Side-chain replacements in a nanobody against a bacterial phytanoyl-CoA dioxygenase family protein

The starting design is a nanobody (VHH) of 119 residues, modelled against a bacterial protein of the phytanoyl-CoA dioxygenase family. Every structure and outcome described here is a computational prediction, with no measurement behind it.

Target sequence, possibly a single domain: MSQPEWFNKPPQTEHPTPPHQDNFYFNLTPPNVASIWLALDPVDEENGCLRYSPGSHHKGIRPHNRTSVLGFSQGIADYGPQDQANEVAVHLQPGDAVVHHGEVIHRADPNRSSQRHRRAFAMVFEGVSCRVDEEGRQRYQESLQSQHQNMGLETSAT

Starting design: EVQLVESGGGVVQPGGSLRLSCAASGSVPSNYIDAWYRQAPGKQRELVALIAPDGSTVSADSVKGRFTISRVNAKDTVYLQMNSLRPEDTALYYCYMLQIYTGSVDLYWGQGTLVTVSS

Modelled complex:
């Protein structure tokens, strides 16, 4: 029930992680899903920390649309200044972990540091009663296919 | 709850080898991460090597090819084999375990074992 993933946001990485909710991609019901995010390096606002919207997991999934980078995650379509005003940046020491609910809104800064990596390890955990919401999965796949067609890409989302 | 106890540190000449051990006492779940971190005087604690629940590993670039993390699940023990030791490897080496449960995690650090590399 875990999908271990290693990643590194190296120095001078201009690509932020757009604001999103993990279960938009997982399509699990009930949404008893959590992610563990383990910091391997010191993490702060200079090198690409996470930002969370506290309590946002109580309000269901907001609409997402494509980012400017095809093949990258989709982001919350109507994320604006009020959302940004309510964010909490999370600073971590090496070995600290964050556990977040699969429907909490979060994003990550770019790594603007000159020499500091931001390496992390993540895993996804599902409740034993979780199942795939087939209608939600179909809606996501249809949205992804429309995105490819609008960009003139081949439609092979199978 | 677990307690982590490191052993195997000591004084060794450059080019030598040491094997660090970390024994976990207590209840260890089926999903957990083991790691070794180190801290030299005046420096920040840094990752040396990590082993994930699926057995995959990552190591710091400075130790790649010289240090190997391994785990013996039947003994609840993690090892760090350190070869071709250099003076810059001198540090206090900490065992780390992240225990993973549905919806939560528990973090544990050992007390550290000192490794000194000097002629």
């Amino acid at each position: 029930m875990s999908q271990p993933e290693w990643f590194n946001k190296p120095p001078q990485t201009e690509h932020p992680t757009p604001p999103h909710q993990d279960n938009f991609y997982f399509n699990l019901t009930p949404p008893n899903v959590a992610s563990i995010w383990l910091a391997l390096d010191p993490v702060d606002e200079e090198n690409g920390c996470l930002r969370y919207s506290p309590g946002s997991h109580h309000k269901g999934i907001r609409p997402h649309n494509r980012t400017s980078v095809l093949g990258f995650s989709q982001g919350i379509a109507d994320y604006g200044p009020q959302d940004q005003a309510n964010e909490v940046a999370v600073h971590l020491q090496p070995g600290d972990a964050v556990v977040h609910h699969g429907e909490v809104i979060h994003r990550a800064d770019p790594n603007r540091s000159s020499q500091r990596h931001r390496r992390a390890f993540a895993m996804v955990f599902e409740g034993v009663s979780c199942r795939v919401d087939e209608e939600g999965r179909q809606r996501y796949q249809e949205s992804l296919q429309s995105q490819h067609q609008n960009m003139g890409l081949e439609t092979s989302a199978t | 709850e677990v307690q982590l106890v490191e052993s195997g540190g000591g004084v060794v000449q450059p080019g030598g080898s040491l094997r660090l051990s970390c024994a976990a006492s207590g209840s260890v779940p089926s999903n957990y991460i083991d790691a070794w971190y180190r801290q030299a005087p005046g420096k920040q604690r840094e990752l040396v090597a990590l082993i994930a629940p699926d057995g995959s590993t990552v190591s710091a670039d400075s130790v790649k090819g010289r240090f190997t993390i391994s785990r013996v699940n039947a003994k609840d023990t993690v090892y760090l084999q350190m070869n071709s030791l250099r003076p810059e490897d001198t540090a206090l080496y900490y065992c780390y375990m992240l225990q993973i449960y549905t919806g939560s995690v528990d973090l544990y650090w050992g007390q550290g074992t000192l490794v000194t590399v000097s002629s």

Residues are numbered sequentially along each chain, without an antibody numbering scheme. The binder lies across a largely hydrophobic surface. Its CDR1 residue I33 touches target F121. In CDR2, L50 and V58 meet target W6, while A52, P53 and D54 meet target F121, M123 and P4, respectively. In CDR3, Y96 hydrogen-bonds to the backbone of target G95, I100 rests on target I36 and F125, and V105 on target I36 and V99. Framework residues Y37, Q44 and L47 reach target P94, P42 and L40.

Each mutant carries one or more replacements in the binder and is compared with the parent sequence, the best design up to that point.

1. T102->S, in CDR3, leaves predicted binding about the same. Neither residue holds a steady contact with the target, so the lost methyl group probably has little to do. Elsewhere, binder L50 loses touch with target W6.

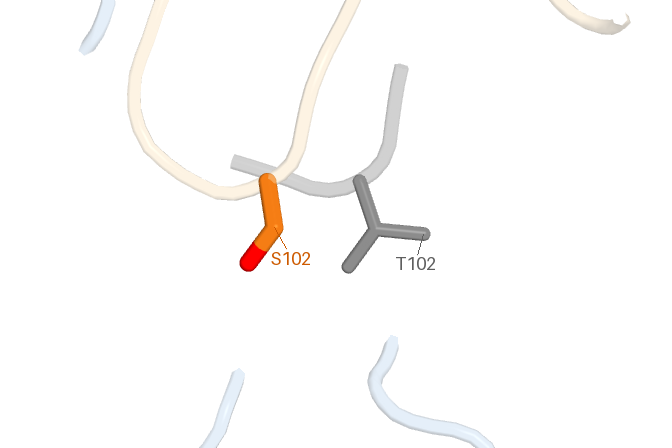
T102->S, with no target residue near enough to draw; close-ups show the old side chain in gray, the new in orange and target residues in blue. These views use one predicted model apiece and draw its polar contacts as dashes; the text follows the consensus of the predictions, so the two can differ.

2. I100->L, in CDR3, comes out level in the prediction. Both isomers lie against target I36 and F125, suggesting that this greasy patch accepts either branching pattern.

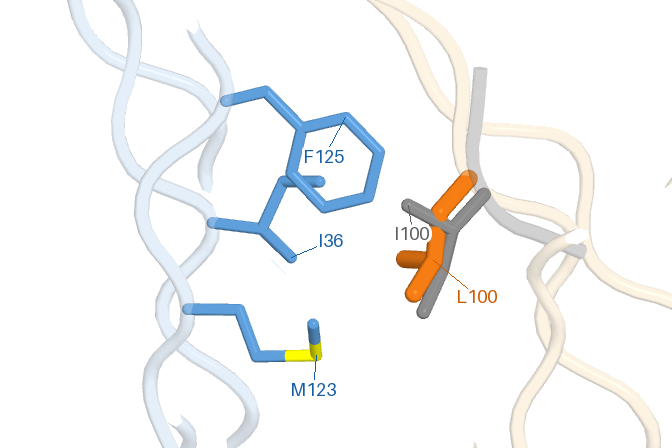
I100->L with target I36, M123 and F125.

3. With G103->N in CDR3, the modelled interface is essentially as good as before. Asparagine, like glycine, only grazes target A34 and V99, and its amide finds no hydrogen-bonding partner there.

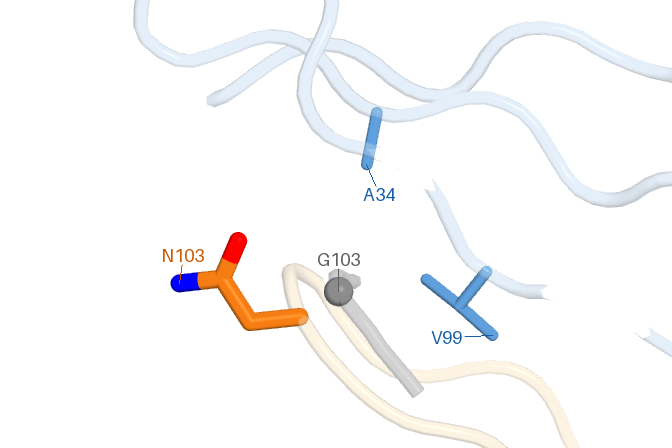
G103->N with target A34 and V99.

4. L50->V, in CDR2, performs much like the parent sequence in silico. The shorter side chain keeps target W6 and adds L40. Binder I33 also reaches target L38, A52 meets target W6, and S56 hydrogen-bonds to that tryptophan. These extra contacts bring no clear advantage.

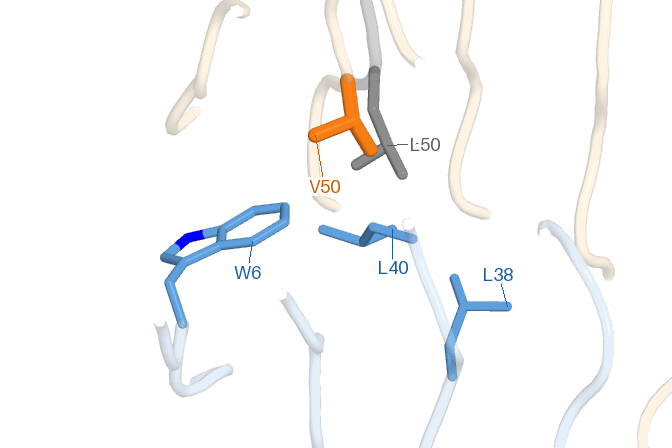
L50->V with target W6, L38 and L40.

5. V105->I, in CDR3, makes no real difference to the prediction. The longer side chain stays on target V99 and trades I36 for A97, apparently an even exchange of nonpolar neighbors.

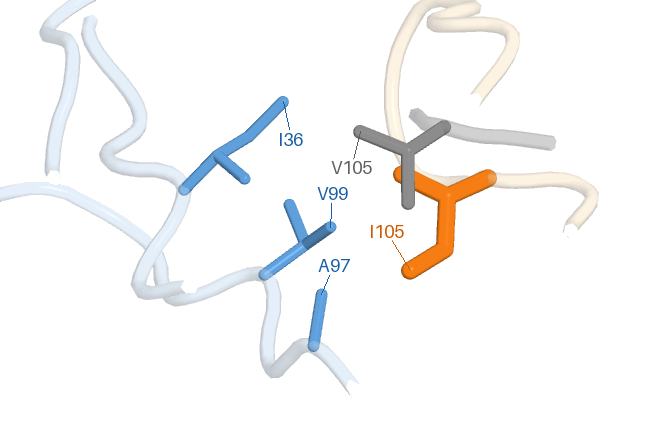
V105->I with target I36, A97 and V99.

6. The Y96->D mutant, altered at the base of CDR3, is a poorer predicted binder. Tyrosine lies against target G95 and hydrogen-bonds to its backbone; with aspartate, no reliable binding arrangement emerges. A short, charged side chain probably replaces neither the ring's surface nor the hydroxyl's reach.

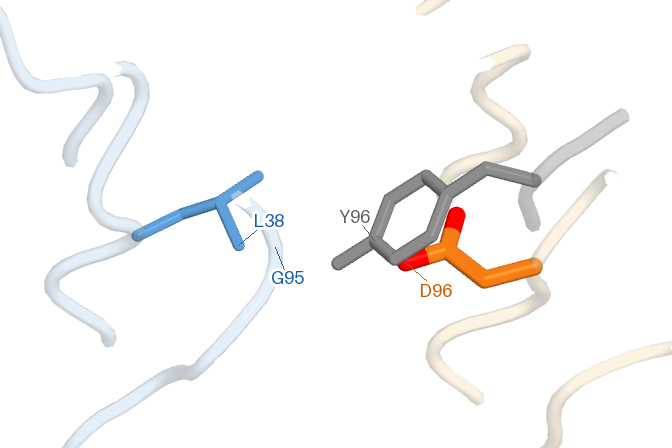
Y96->D with target L38 and G95.

7. L107->N, in CDR3, comes out ahead in the prediction. Leucine merely brushes target G95, D96 and A97, whereas asparagine hydrogen-bonds to the G95 backbone. An amide plausibly suits this exposed main chain better than a hydrocarbon does. Binder L98 also meets target A97, but it does so in mutants 2 and 3 without benefit. N107 is carried forward.

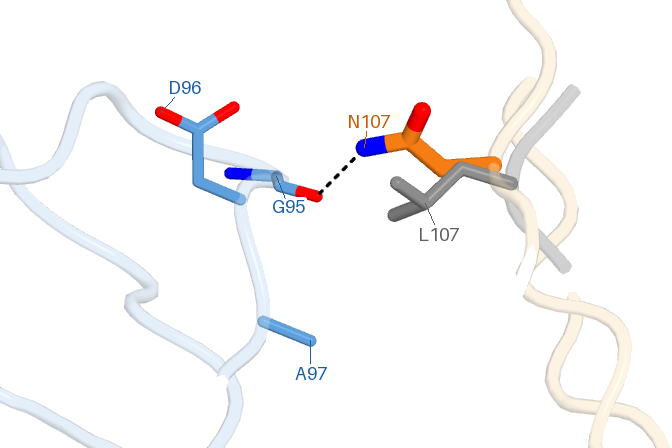
L107->N with target G95, D96 and A97.

8. With L50->P in CDR2, the modelled interface improves. Leucine, which in the current parent sequence leans on target F121, gives way to a proline against W6 and L40. Binder I33 gains target L38, L47 gains target R119, and Y37 hydrogen-bonds to the backbone of target L40. The compact ring may let the surfaces settle together. Valine's neutral result, obtained before N107 was present, suggests that small size alone may not suffice. P50 joins the parent sequence.

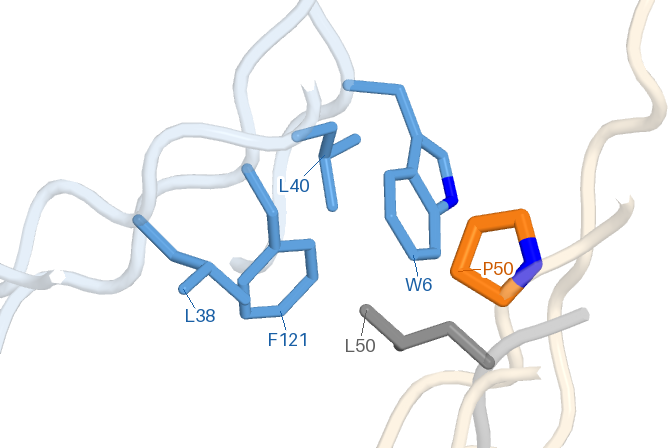
L50->P with target W6, L38, L40 and F121.

9. Y96->H, in CDR3, falls far behind in the prediction. Tyrosine's packing and hydrogen bond at target G95 give way to a complex that cannot be modelled with confidence. Histidine is aromatic too, but presumably too short and polar to stand in.

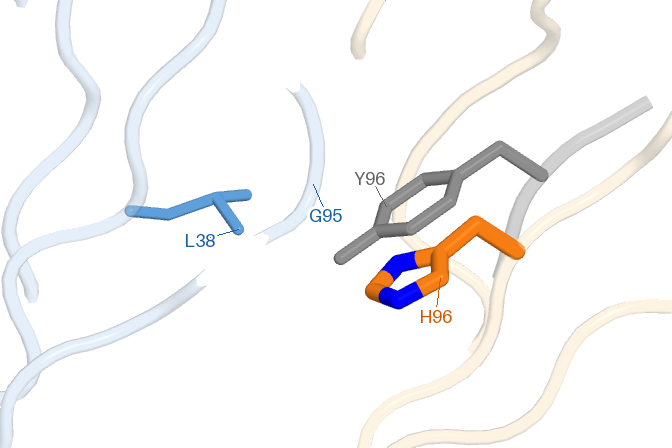
Y96->H with target L38 and G95.

10. P50->W, in CDR2, gives a much poorer predicted binder. Proline fits against target W6 and L40, but the tryptophan mutant has no dependable placement. A site that accepts leucine, valine and proline likely lacks room for an indole.

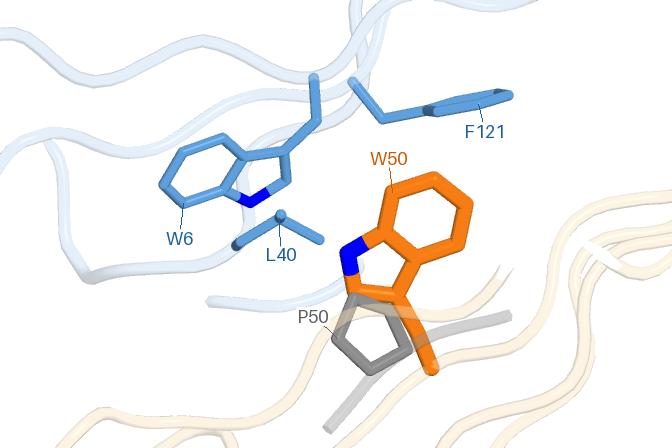
P50->W with target W6, L40 and F121.

11. S56->Y, in CDR2, underperforms in silico. Serine's hydrogen bond to target W6 is exchanged for ring packing on W6 and F121. Binder A52 shifts from target W6 to P4, and I33 and I100 pick up target M123. The added nonpolar contact seems not to repay the lost bond and the displacement.

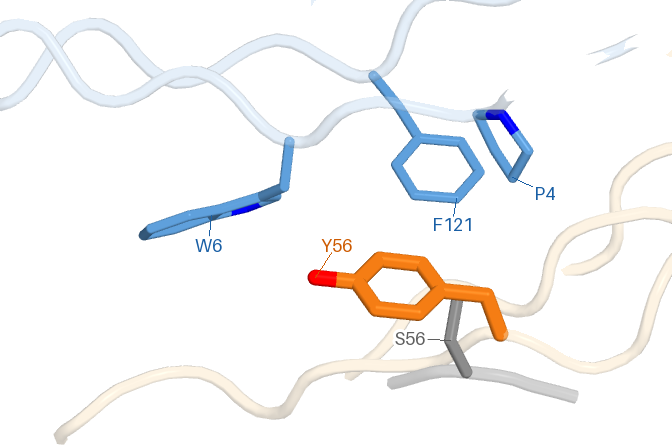
S56->Y with target P4, W6 and F121.

12. With L98->Y in CDR3, the modelled interface deteriorates sharply. Leucine nestles against target L38 and A97, while tyrosine yields no trustworthy complex. The longer, rigid side chain may crowd this aliphatic spot or bury its hydroxyl without a partner.

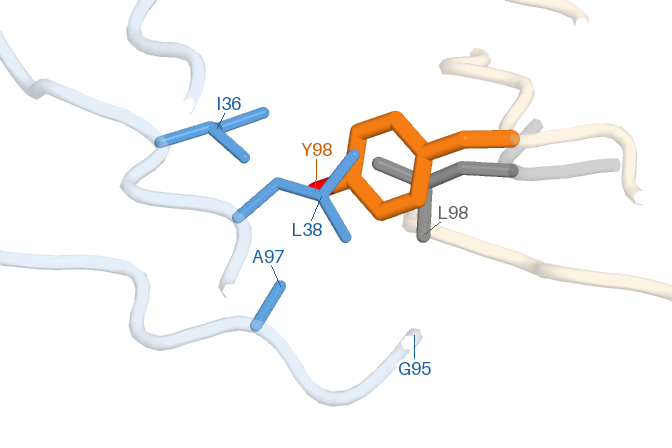
L98->Y with target I36, L38, G95 and A97.

13. D54->K + V58->F, both in CDR2, make a better predicted binder. Position 54 gives up packing on target P4 and only skims Q3. At position 58, valine touches target W6, while phenylalanine spans W6, L40 and R119. Binder I100 gains target F121, as L47, P50 and A52 lose target R119, L40 and F121, respectively. The broad aromatic ring is a plausible source of the gain, but neither replacement is tested alone. Both are kept.

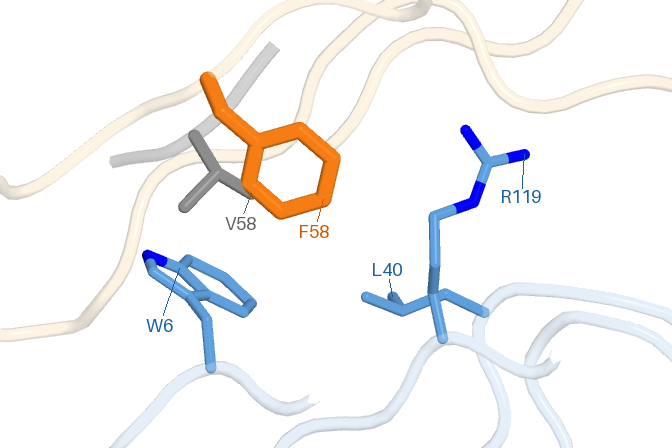
V58->F with target W6, L40 and R119.

14. G103->K, in CDR3, neither gains nor loses appreciably in the prediction. Glycine has glancing contact with target V99 and F125, and lysine with V99 alone. As with asparagine, the side chain appears to remain peripheral.

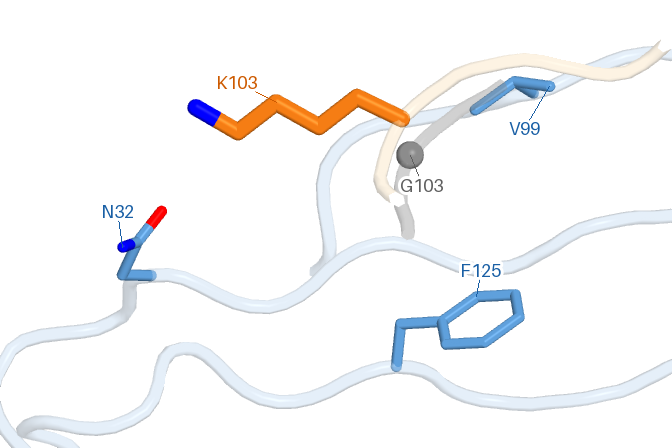
G103->K with target N32, V99 and F125.

15. I51->V + G103->K, in CDR2 and CDR3, roughly match the parent sequence in silico. Valine, like isoleucine, scarcely reaches target W6. Lysine now rests on target A34, in place of glycine's faint contacts, and binder I100 loses target F121. Since K103 alone is also neutral, the smaller hydrophobic residue at 51 seems tolerated.

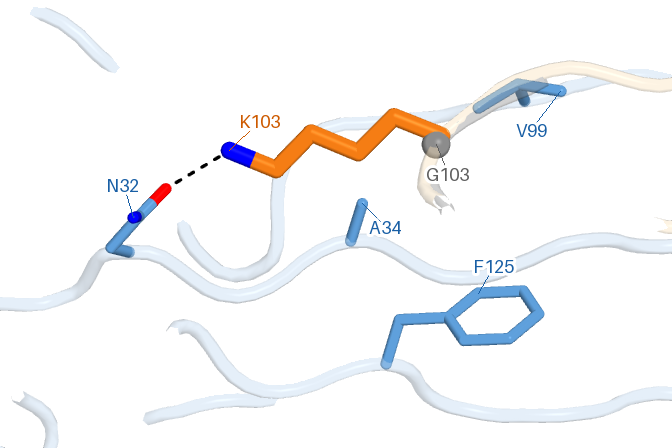
G103->K with target N32, A34, V99 and F125.

16. P50->L + N107->P, in CDR2 and CDR3, come out far behind in the prediction. Leucine keeps target W6 and adds F121, while proline at 107, unable to donate a hydrogen bond, loses the link to the target G95 backbone. Among other shifts, binder Y37 loses its bond to target L40. Both replacements remove features that helped earlier, so their shares of the loss cannot be separated.

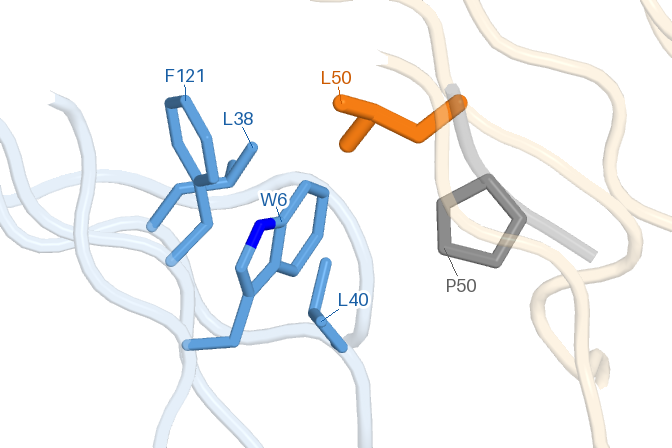
P50->L with target W6, L38, L40 and F121.

17. A52->L + Y96->Q, in CDR2 and CDR3, underperform severely in silico. Position 52 moves from target W6 to F121. Glutamine preserves the hydrogen bond to target G95 but loses tyrosine's packing on L38 and G95. The binder shifts, with framework Q44 and R45 engaging target P42 and P94, while I33, Y37 and P50 lose their links to target L38, L40 and W6. The bond to G95 is evidently insufficient here, though either replacement could cause the decline.

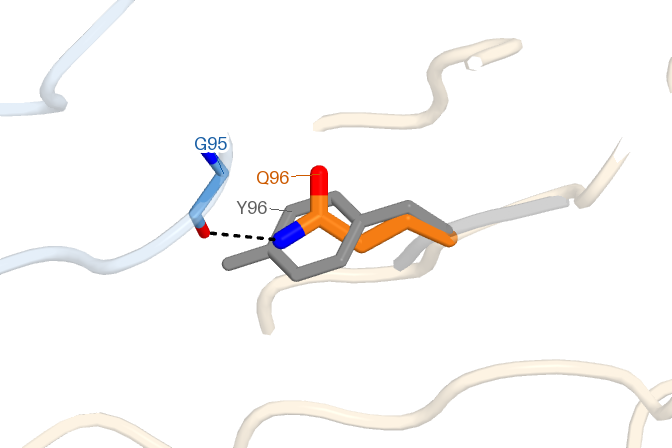
Y96->Q with target G95, the old binder laid onto the new pose.

18. I51->T, in CDR2, is a far poorer predicted binder. Both residues hardly touch target W6, so direct contact does not explain the result. Binder P53 loses target F121 and S56 its bond to target W6, although I33 and L47 gain target W6 and R119. Given that valine is tolerated, a hydrophobic residue here may support CDR2 from within.

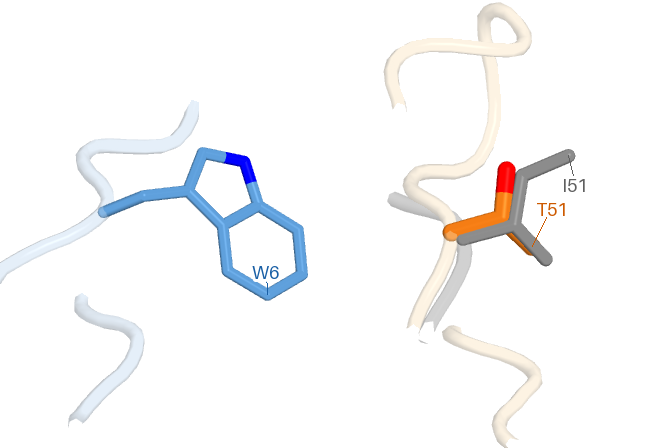
I51->T with target W6.

The best design overall is mutant 13, which carries L50->P + D54->K + V58->F + L107->N. It is a far better predicted binder than the starting design, and its interface is modelled with confidence.

Final design: EVQLVESGGGVVQPGGSLRLSCAASGSVPSNYIDAWYRQAPGKQRELVAPIAPKGSTFSADSVKGRFTISRVNAKDTVYLQMNSLRPEDTALYYCYMLQIYTGSVDNYWGQGTLVTVSS

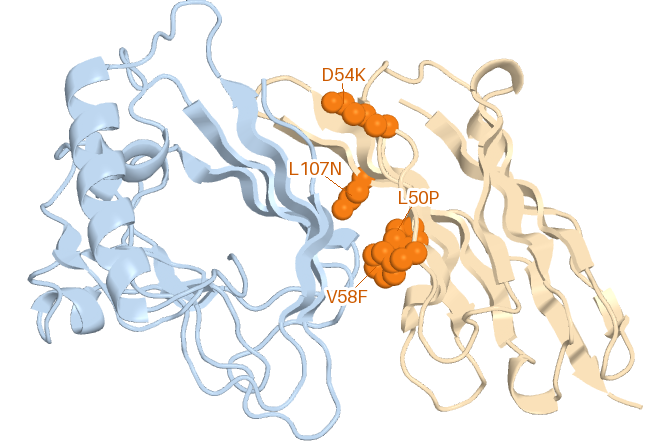
The final complex, with the target in pale blue, the binder in pale orange and side chains that differ from the start as orange spheres.

For this target, the predictions favor close nonpolar packing on its strands, bordered by hydrogen bonds to its backbone. Around target W6, they favor a compact proline at binder position 50 and a hydrogen-bonding serine at 56, with A52 alongside. Phenylalanine at 58, tested only with K54, extends this cluster to target L40 and R119. At target G95, they favor tyrosine at 96, which both packs and bonds, and asparagine at 107; binder Y37 adds a bond to the L40 backbone. Binder I33, P53, L98, I100 and V105 cover target I36, L38, V99, F121 and F125 with aliphatic side chains, and similar residues serve equally at 100 and 105.

Positions 102 and 103 tolerate the replacements tried but offer no predicted gain. The models argue against large aromatics at 50, 56 and 98, shorter polar substitutes for Y96, and a polar residue at 51, even though that position scarcely meets the target.